Side-chain changes in a minibinder against a bacterial protein

The target is a bacterial PEP-utilising enzyme mobile domain-containing protein.

Target sequence: MSGQREIGAGINVMEFAEPITGRTIFLDSPDQVLDFIMSDDVESSIVISRGGTTTFVAPALTAGVRGLMTLQGAPESHLGILSREYGIPCVMSVTFTEGVETSRGEIIPADGTLVTLDIATTPRGRVLIDDGADNG

Starting binder sequence: DFELIILANRLIVAFVAFLKKRKRGDGDEEAEEELEKFIEEMRRRIEGNPELAEAFDRFLEIFSGDDESAFFLAFFILVELEELIERFFR

All structures and outcomes here are computed predictions, plausible but unverified by measurement.

The first trial changes binder Glu86 to Ser and Arg90 to Asn. Glu86, in helix 4, rests against target His78, while Arg90 ends the chain without a lasting target contact. Predicted affinity is higher than for the starting design, so this variant becomes the incumbent, the design on which further changes are made. Ser86 only grazes His78, and Asn90 stays free. The contacts do not explain the gain, and neither change can be credited alone.

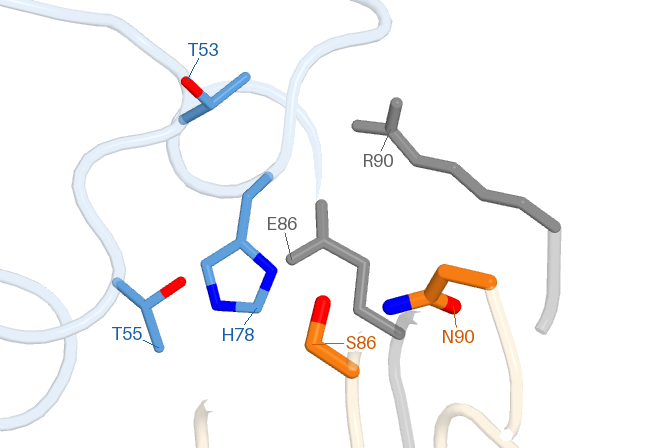
Glu86 to Ser and Arg90 to Asn, with old side chains gray, new ones orange, and target Thr53, Thr55 and His78 blue. In every panel, a dashed line is a polar contact in that particular model; a bond that most other predictions lack is treated as absent in the text.

The second trial changes binder Phe75 to Ile in helix 4, where the ring lies against target Pro30 and Leu34. The predicted outcome is a large loss of binding. The variant cannot be placed reliably on the target, which suggests that a shorter, branched side chain is a poor substitute for the flat ring, although both are hydrophobic.

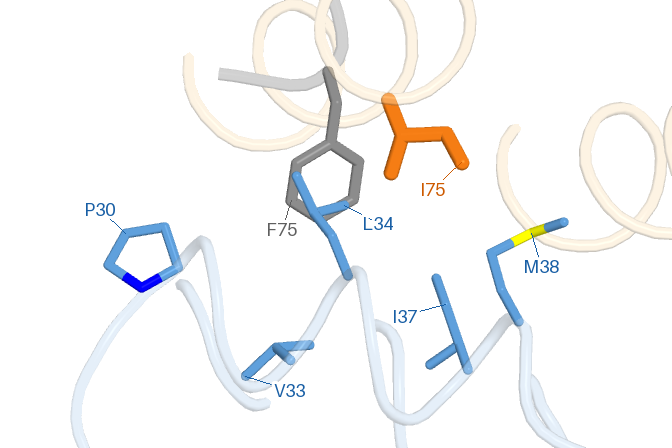
Phe75 to Ile, with target Pro30, Val33 and Leu34.

The third trial changes binder Asn9 to Met in helix 1, where the amide meets target Ala58 and Thr62. Against the incumbent, this variant loses heavily on predicted affinity. No dependable bound arrangement emerges. The site may suit a compact polar residue better than a long nonpolar one.

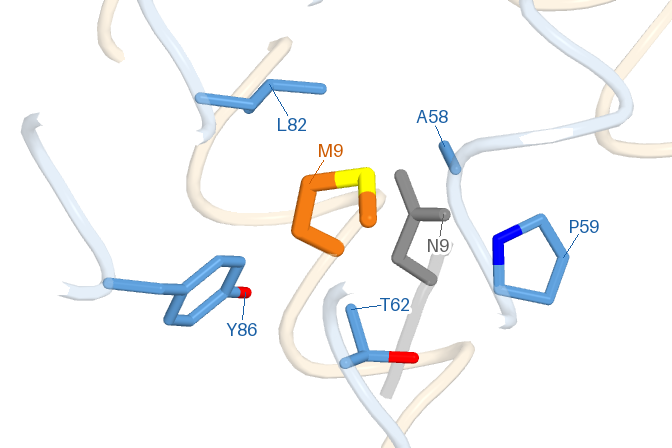
Asn9 to Met, with target Ala58, Pro59 and Thr62.

The fourth trial changes binder Phe72 to Arg. This helix 4 ring touches target Leu34. Predicted affinity is much higher, and the change is carried forward. Arg72 keeps the Leu34 contact and adds salt bridges to target Asp31 and Asp35. Arginine probably suits both parts of this patch, offering a hydrocarbon stem to the leucine and a positive tip to the acids.

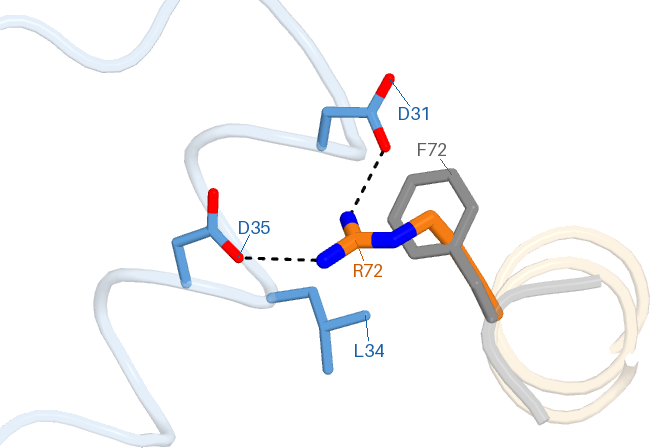
Phe72 to Arg, with target Asp31, Leu34 and Asp35.

The fifth trial changes binder Phe76 to His, a turn further along helix 4, where the ring contacts target Pro30 and Asp31. The outcome is a predicted gain in binding, and His76 joins the incumbent. It still lies against Pro30 and now hydrogen bonds to Asp31. The likely advantage is a ring that also gives the carboxylate a polar partner.

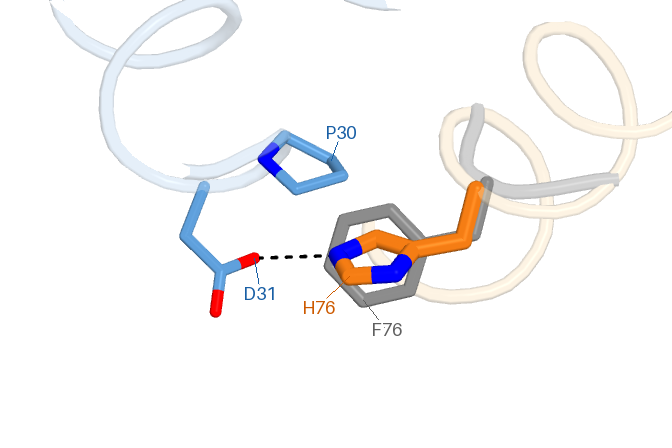
Phe76 to His, with target Pro30 and Asp31.

The sixth trial changes binder Asn9 to Met with Arg72 and His76 now in place. Asn9 still sits against target Ala58 and Thr62. The variant loses to the incumbent by a wide margin in modelled affinity. Met9 trades those partners for target Leu82, and binder Phe2, Val13 and Val16 lose contacts too. The longer side chain seems to disturb the seating of helix 1.

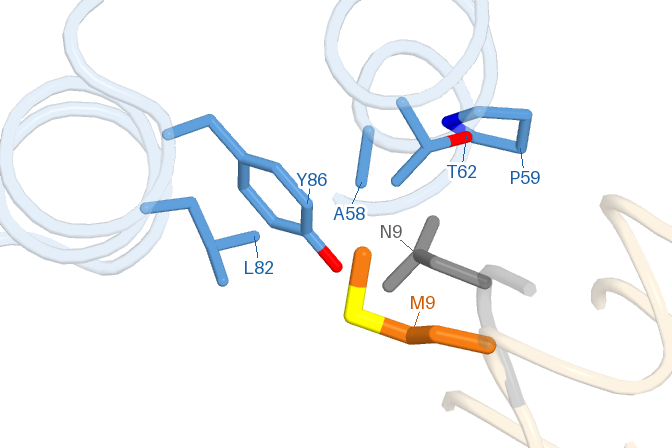
Asn9 to Met, with target Ala58, Thr62 and Leu82.

The seventh trial changes binder Ile5 to Leu and Lys20 to Arg, both in helix 1. Ile5 touches target His78. Lys20 lies against target Met38, hydrogen bonds to the backbone of Met38 and Ser39, and forms a salt bridge with Asp40. Predicted affinity is lower, so the incumbent stands. Leu5 hardly reaches His78, binder Glu82 loses its hydrogen bond to that histidine, and Arg20 keeps the lysine's contacts except the Ser39 bond. Both changes conserve chemistry but alter shape, and either could be responsible.

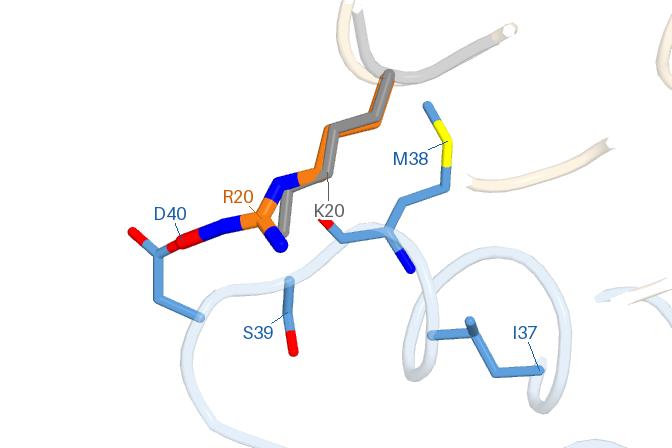
Lys20 to Arg, with target Met38, Ser39 and Asp40.

The eighth trial changes binder Leu35 to Thr, at a helix 2 position with no persistent target contact. The computed outcome is a large loss of binding. Thr35 does not engage the target either, yet binder Val16 loses touch with target Leu34, and binder Leu19 with target Met38. Threonine is smaller, more polar and less suited to helices, so it may weaken the fold supporting helix 1.

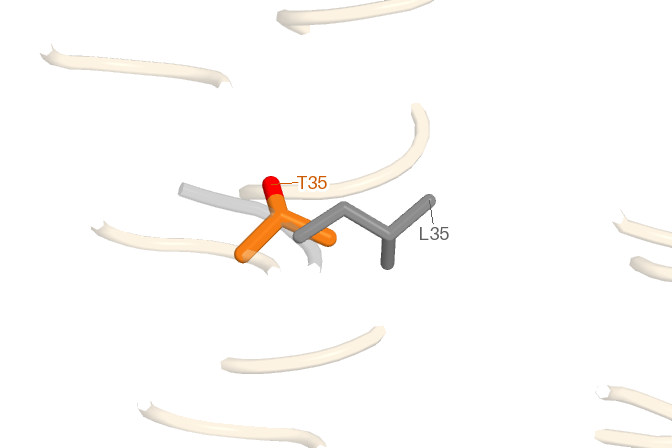
Leu35 to Thr, with no target residue near enough to draw.

The ninth trial changes binder Asn9 to Met and Gly27 to Ser. Asn9 contacts target Ala58 and Thr62, while Gly27 lies in a loop with no regular target partner. Against the incumbent, the pair loses badly on predicted affinity. Ser27 stays unengaged, and Met9 keeps the asparagine's partners while adding target Leu82. Other contacts form, but binder Val13, Val16 and Phe75 each give one up. Making room for methionine may cost packing elsewhere, though the changes are not separated here.

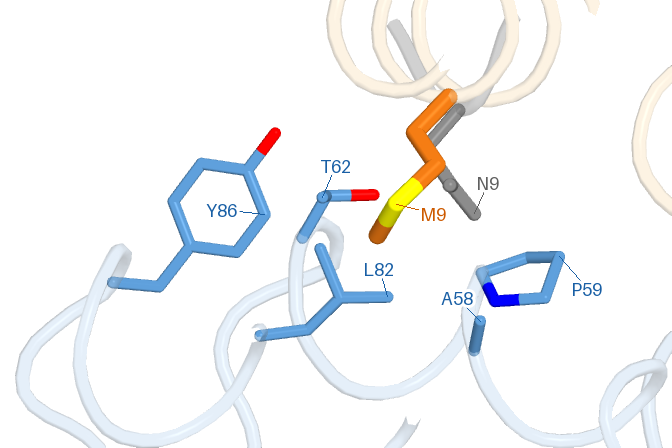
Asn9 to Met, with target Ala58, Thr62 and Leu82.

The tenth trial changes binder Ile6 to Phe and Asn9 to Met. Ile6, in helix 1, only brushes target Glu85 and Tyr86, and Asn9 meets target Ala58 and Thr62. Expected affinity is much lower than the incumbent's. Phe6 settles against target Leu82 and Glu85, but binder Phe2 loses those same partners, so the new ring appears to displace an existing one. Met9 shifts to target Ala58, Pro59 and Leu82 and, given its earlier results, could account for the loss alone.

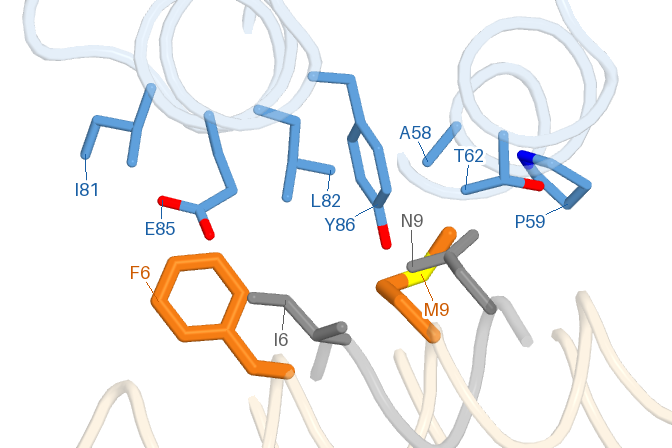
Ile6 to Phe and Asn9 to Met, with target Ala58, Pro59, Leu82 and Glu85.

The eleventh trial changes binder Arg10 to His and Glu82 to Lys. Arg10, in helix 1, just reaches target Thr62. Glu82, in helix 4, rests on target Thr55 and hydrogen bonds to target His78. The predicted outcome is a steep loss of binding. His10 sits more closely against Thr62, while Lys82 bonds to the Thr55 backbone and leaves His78. Reversing the charge and losing the histidine bond may be the cost, but His10 could also contribute.

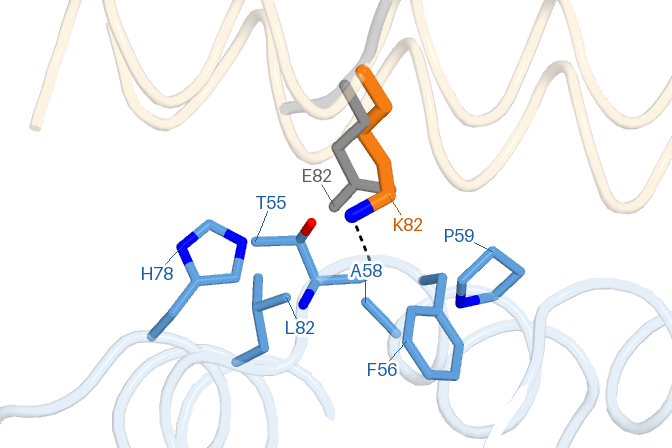
Glu82 to Lys, with target Thr55 and His78.

The twelfth trial changes binder Asn9 to Thr and Leu19 to Asn, both in helix 1. Asn9 touches target Ala58 and Thr62, and Leu19 leans on target Met38. The variant falls far behind the incumbent in predicted affinity. Thr9 keeps Ala58 and hydrogen bonds to target Thr62 and Tyr86. Asn19 scarcely meets Met38, although binder Phe71 now reaches it. Losing leucine's hydrophobic cover is a plausible cause, but the threonine's own effect is unknown.

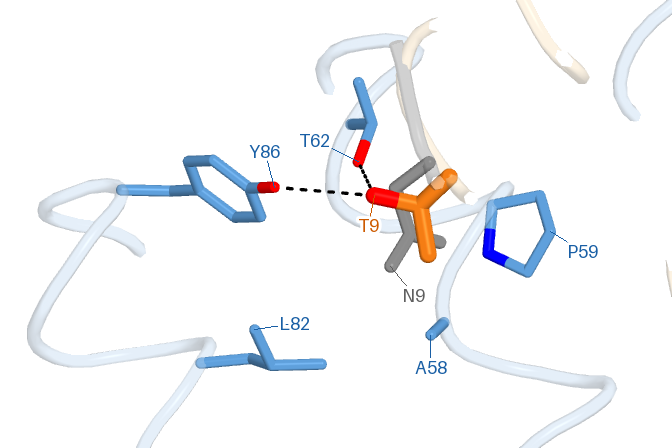
Asn9 to Thr, with target Ala58, Thr62 and Tyr86.

The thirteenth trial changes binder Arg72 to Ile. The arginine pairs with target Asp31 and Asp35 and lies along Leu34. Predicted affinity is far lower. Ile72 retains the leucine contact but cannot form salt bridges, supporting the inference that positive charge is what makes arginine valuable here.

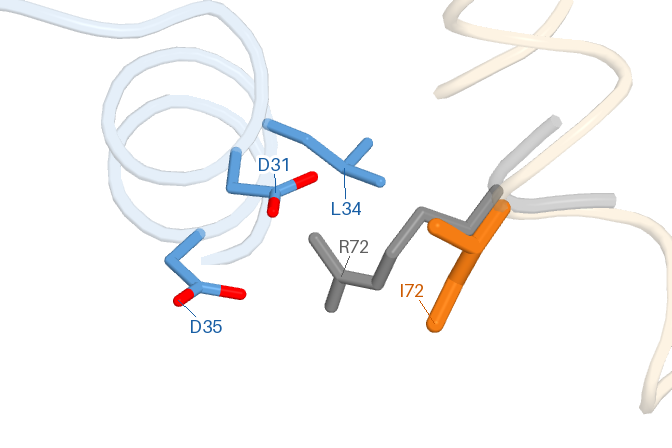
Arg72 to Ile, with target Asp31, Leu34 and Asp35.

The fourteenth trial changes binder Arg72 to Tyr and Phe75 to Met. Arg72 engages target Asp31, Leu34 and Asp35, while Phe75 covers target Pro30, Val33 and Leu34. The modelled outcome is a large loss of binding. With no trustworthy placement of the binder, there are no new contacts to interpret. Losing the charge at 72, the ring at 75, or both may be responsible.

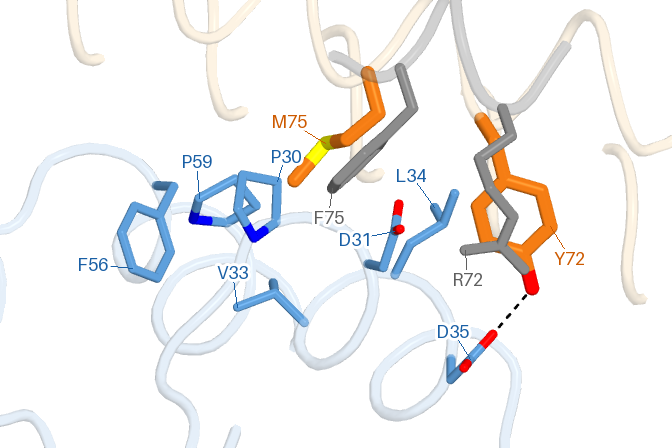
Arg72 to Tyr and Phe75 to Met, with target Pro30, Asp31, Leu34 and Asp35.

The fifteenth trial changes binder Phe75 to Trp, at its contact with target Pro30, Val33 and Leu34. Against the incumbent, this variant loses heavily on computed affinity. Trp75 keeps those partners, reaches target Ile37 and Pro59, and hydrogen bonds to the Pro30 backbone. However, binder Val16 parts from target Leu34, and binder Glu82 loses its bond to target His78. The bulkier ring may gain local contacts at the expense of the overall fit.

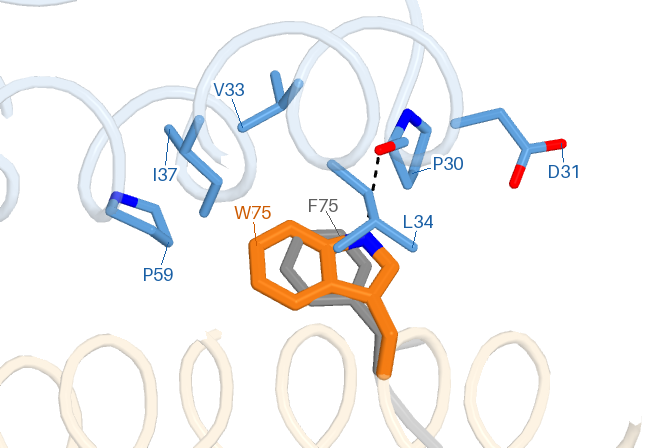
Phe75 to Trp, with target Pro30, Val33, Leu34, Ile37 and Pro59.

The sixteenth trial changes binder Asn9 to Lys, beside target Ala58 and Thr62. Predicted affinity is much lower than the incumbent's. Lys9 only skims target Thr55 and His78, and binder Phe2 comes away from target Ile81, Leu82 and Glu85, while binder Lys20 and Lys23 gain contacts. A long, charged side chain probably cannot fit the asparagine's place and shifts helix 1.

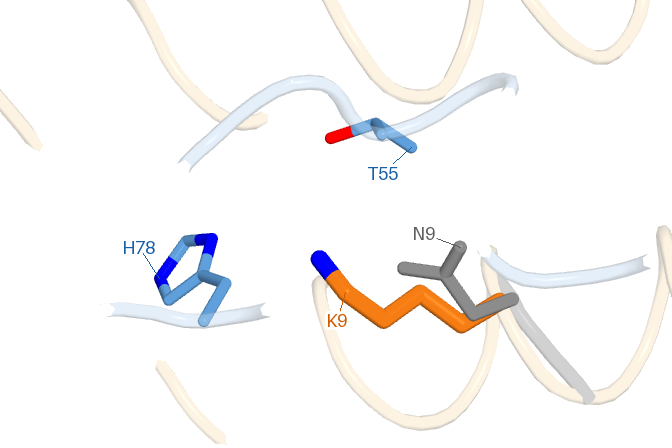
Asn9 to Lys, with the old binder laid onto the new pose beside target Thr55 and His78.

The seventeenth trial changes binder Phe75 to His, where the ring faces target Pro30, Val33 and Leu34. The predicted outcome is a large loss of binding. His75 keeps Pro30 and Leu34 but misses Val33, and binder Phe2, Asn9 and Val16 lose contacts. Histidine is likely too small and polar for this hydrophobic patch, unlike at position 76, where it has an aspartate to bond with.

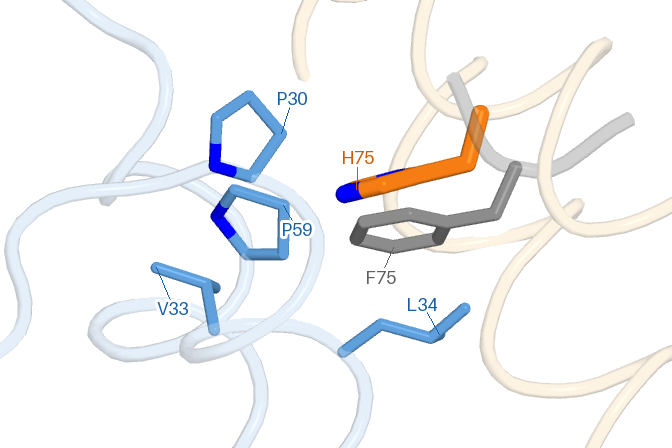
Phe75 to His, with target Pro30, Val33 and Leu34.

The best design overall is the incumbent from the fifth trial, carrying Phe72 to Arg, Phe76 to His, Glu86 to Ser and Arg90 to Asn. It is predicted to bind far better than the starting design, and its interface is modelled with confidence.

Final binder sequence: DFELIILANRLIVAFVAFLKKRKRGDGDEEAEEELEKFIEEMRRRIEGNPELAEAFDRFLEIFSGDDESAFRLAFHILVELEELISRFFN

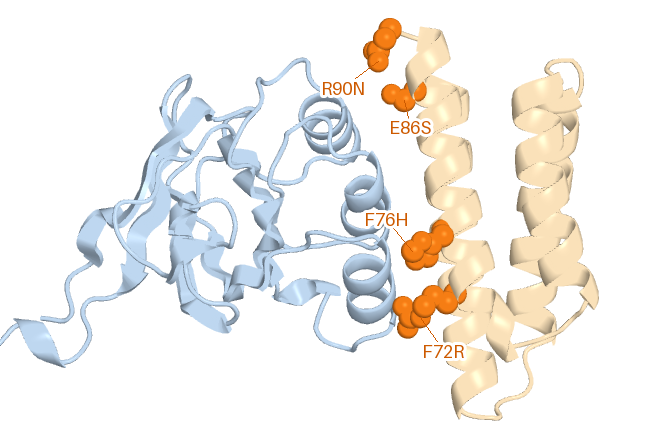
The final complex, with the target pale blue, the binder pale orange, and side chains that differ from the start as orange spheres.

The predictions favor a binder that meets this target with helices 1 and 4. On helix 4, they favor a positive arginine at 72 for target Asp31 and Asp35, and a hydrogen-bonding histidine at 76 for Asp31. At 75, phenylalanine suits target Pro30, Val33 and Leu34 better than branched, bulkier or more polar replacements. The best design also keeps Val79 against target Phe56, Glu82 and Glu83 against target Thr55, and the bond from Glu82 to target His78, though none of these is tested alone.

On helix 1, the predictions favor compact, neutral Asn9 against target Ala58 and Thr62. Around it, the best design retains hydrophobic side chains, with Phe2 on target Ile81 and Leu82, Ile5 on target His78, Ile12 and Val13 on target Pro59, and Val16 and Leu19 on target Met38, while Lys20 pairs with target Asp40. The changes to avoid, by these predictions, are long side chains at binder position 9, nonpolar ones at 72, departures from phenylalanine at 75, and a small polar residue in place of binder Leu35, which appears to matter even without a direct hold on the target.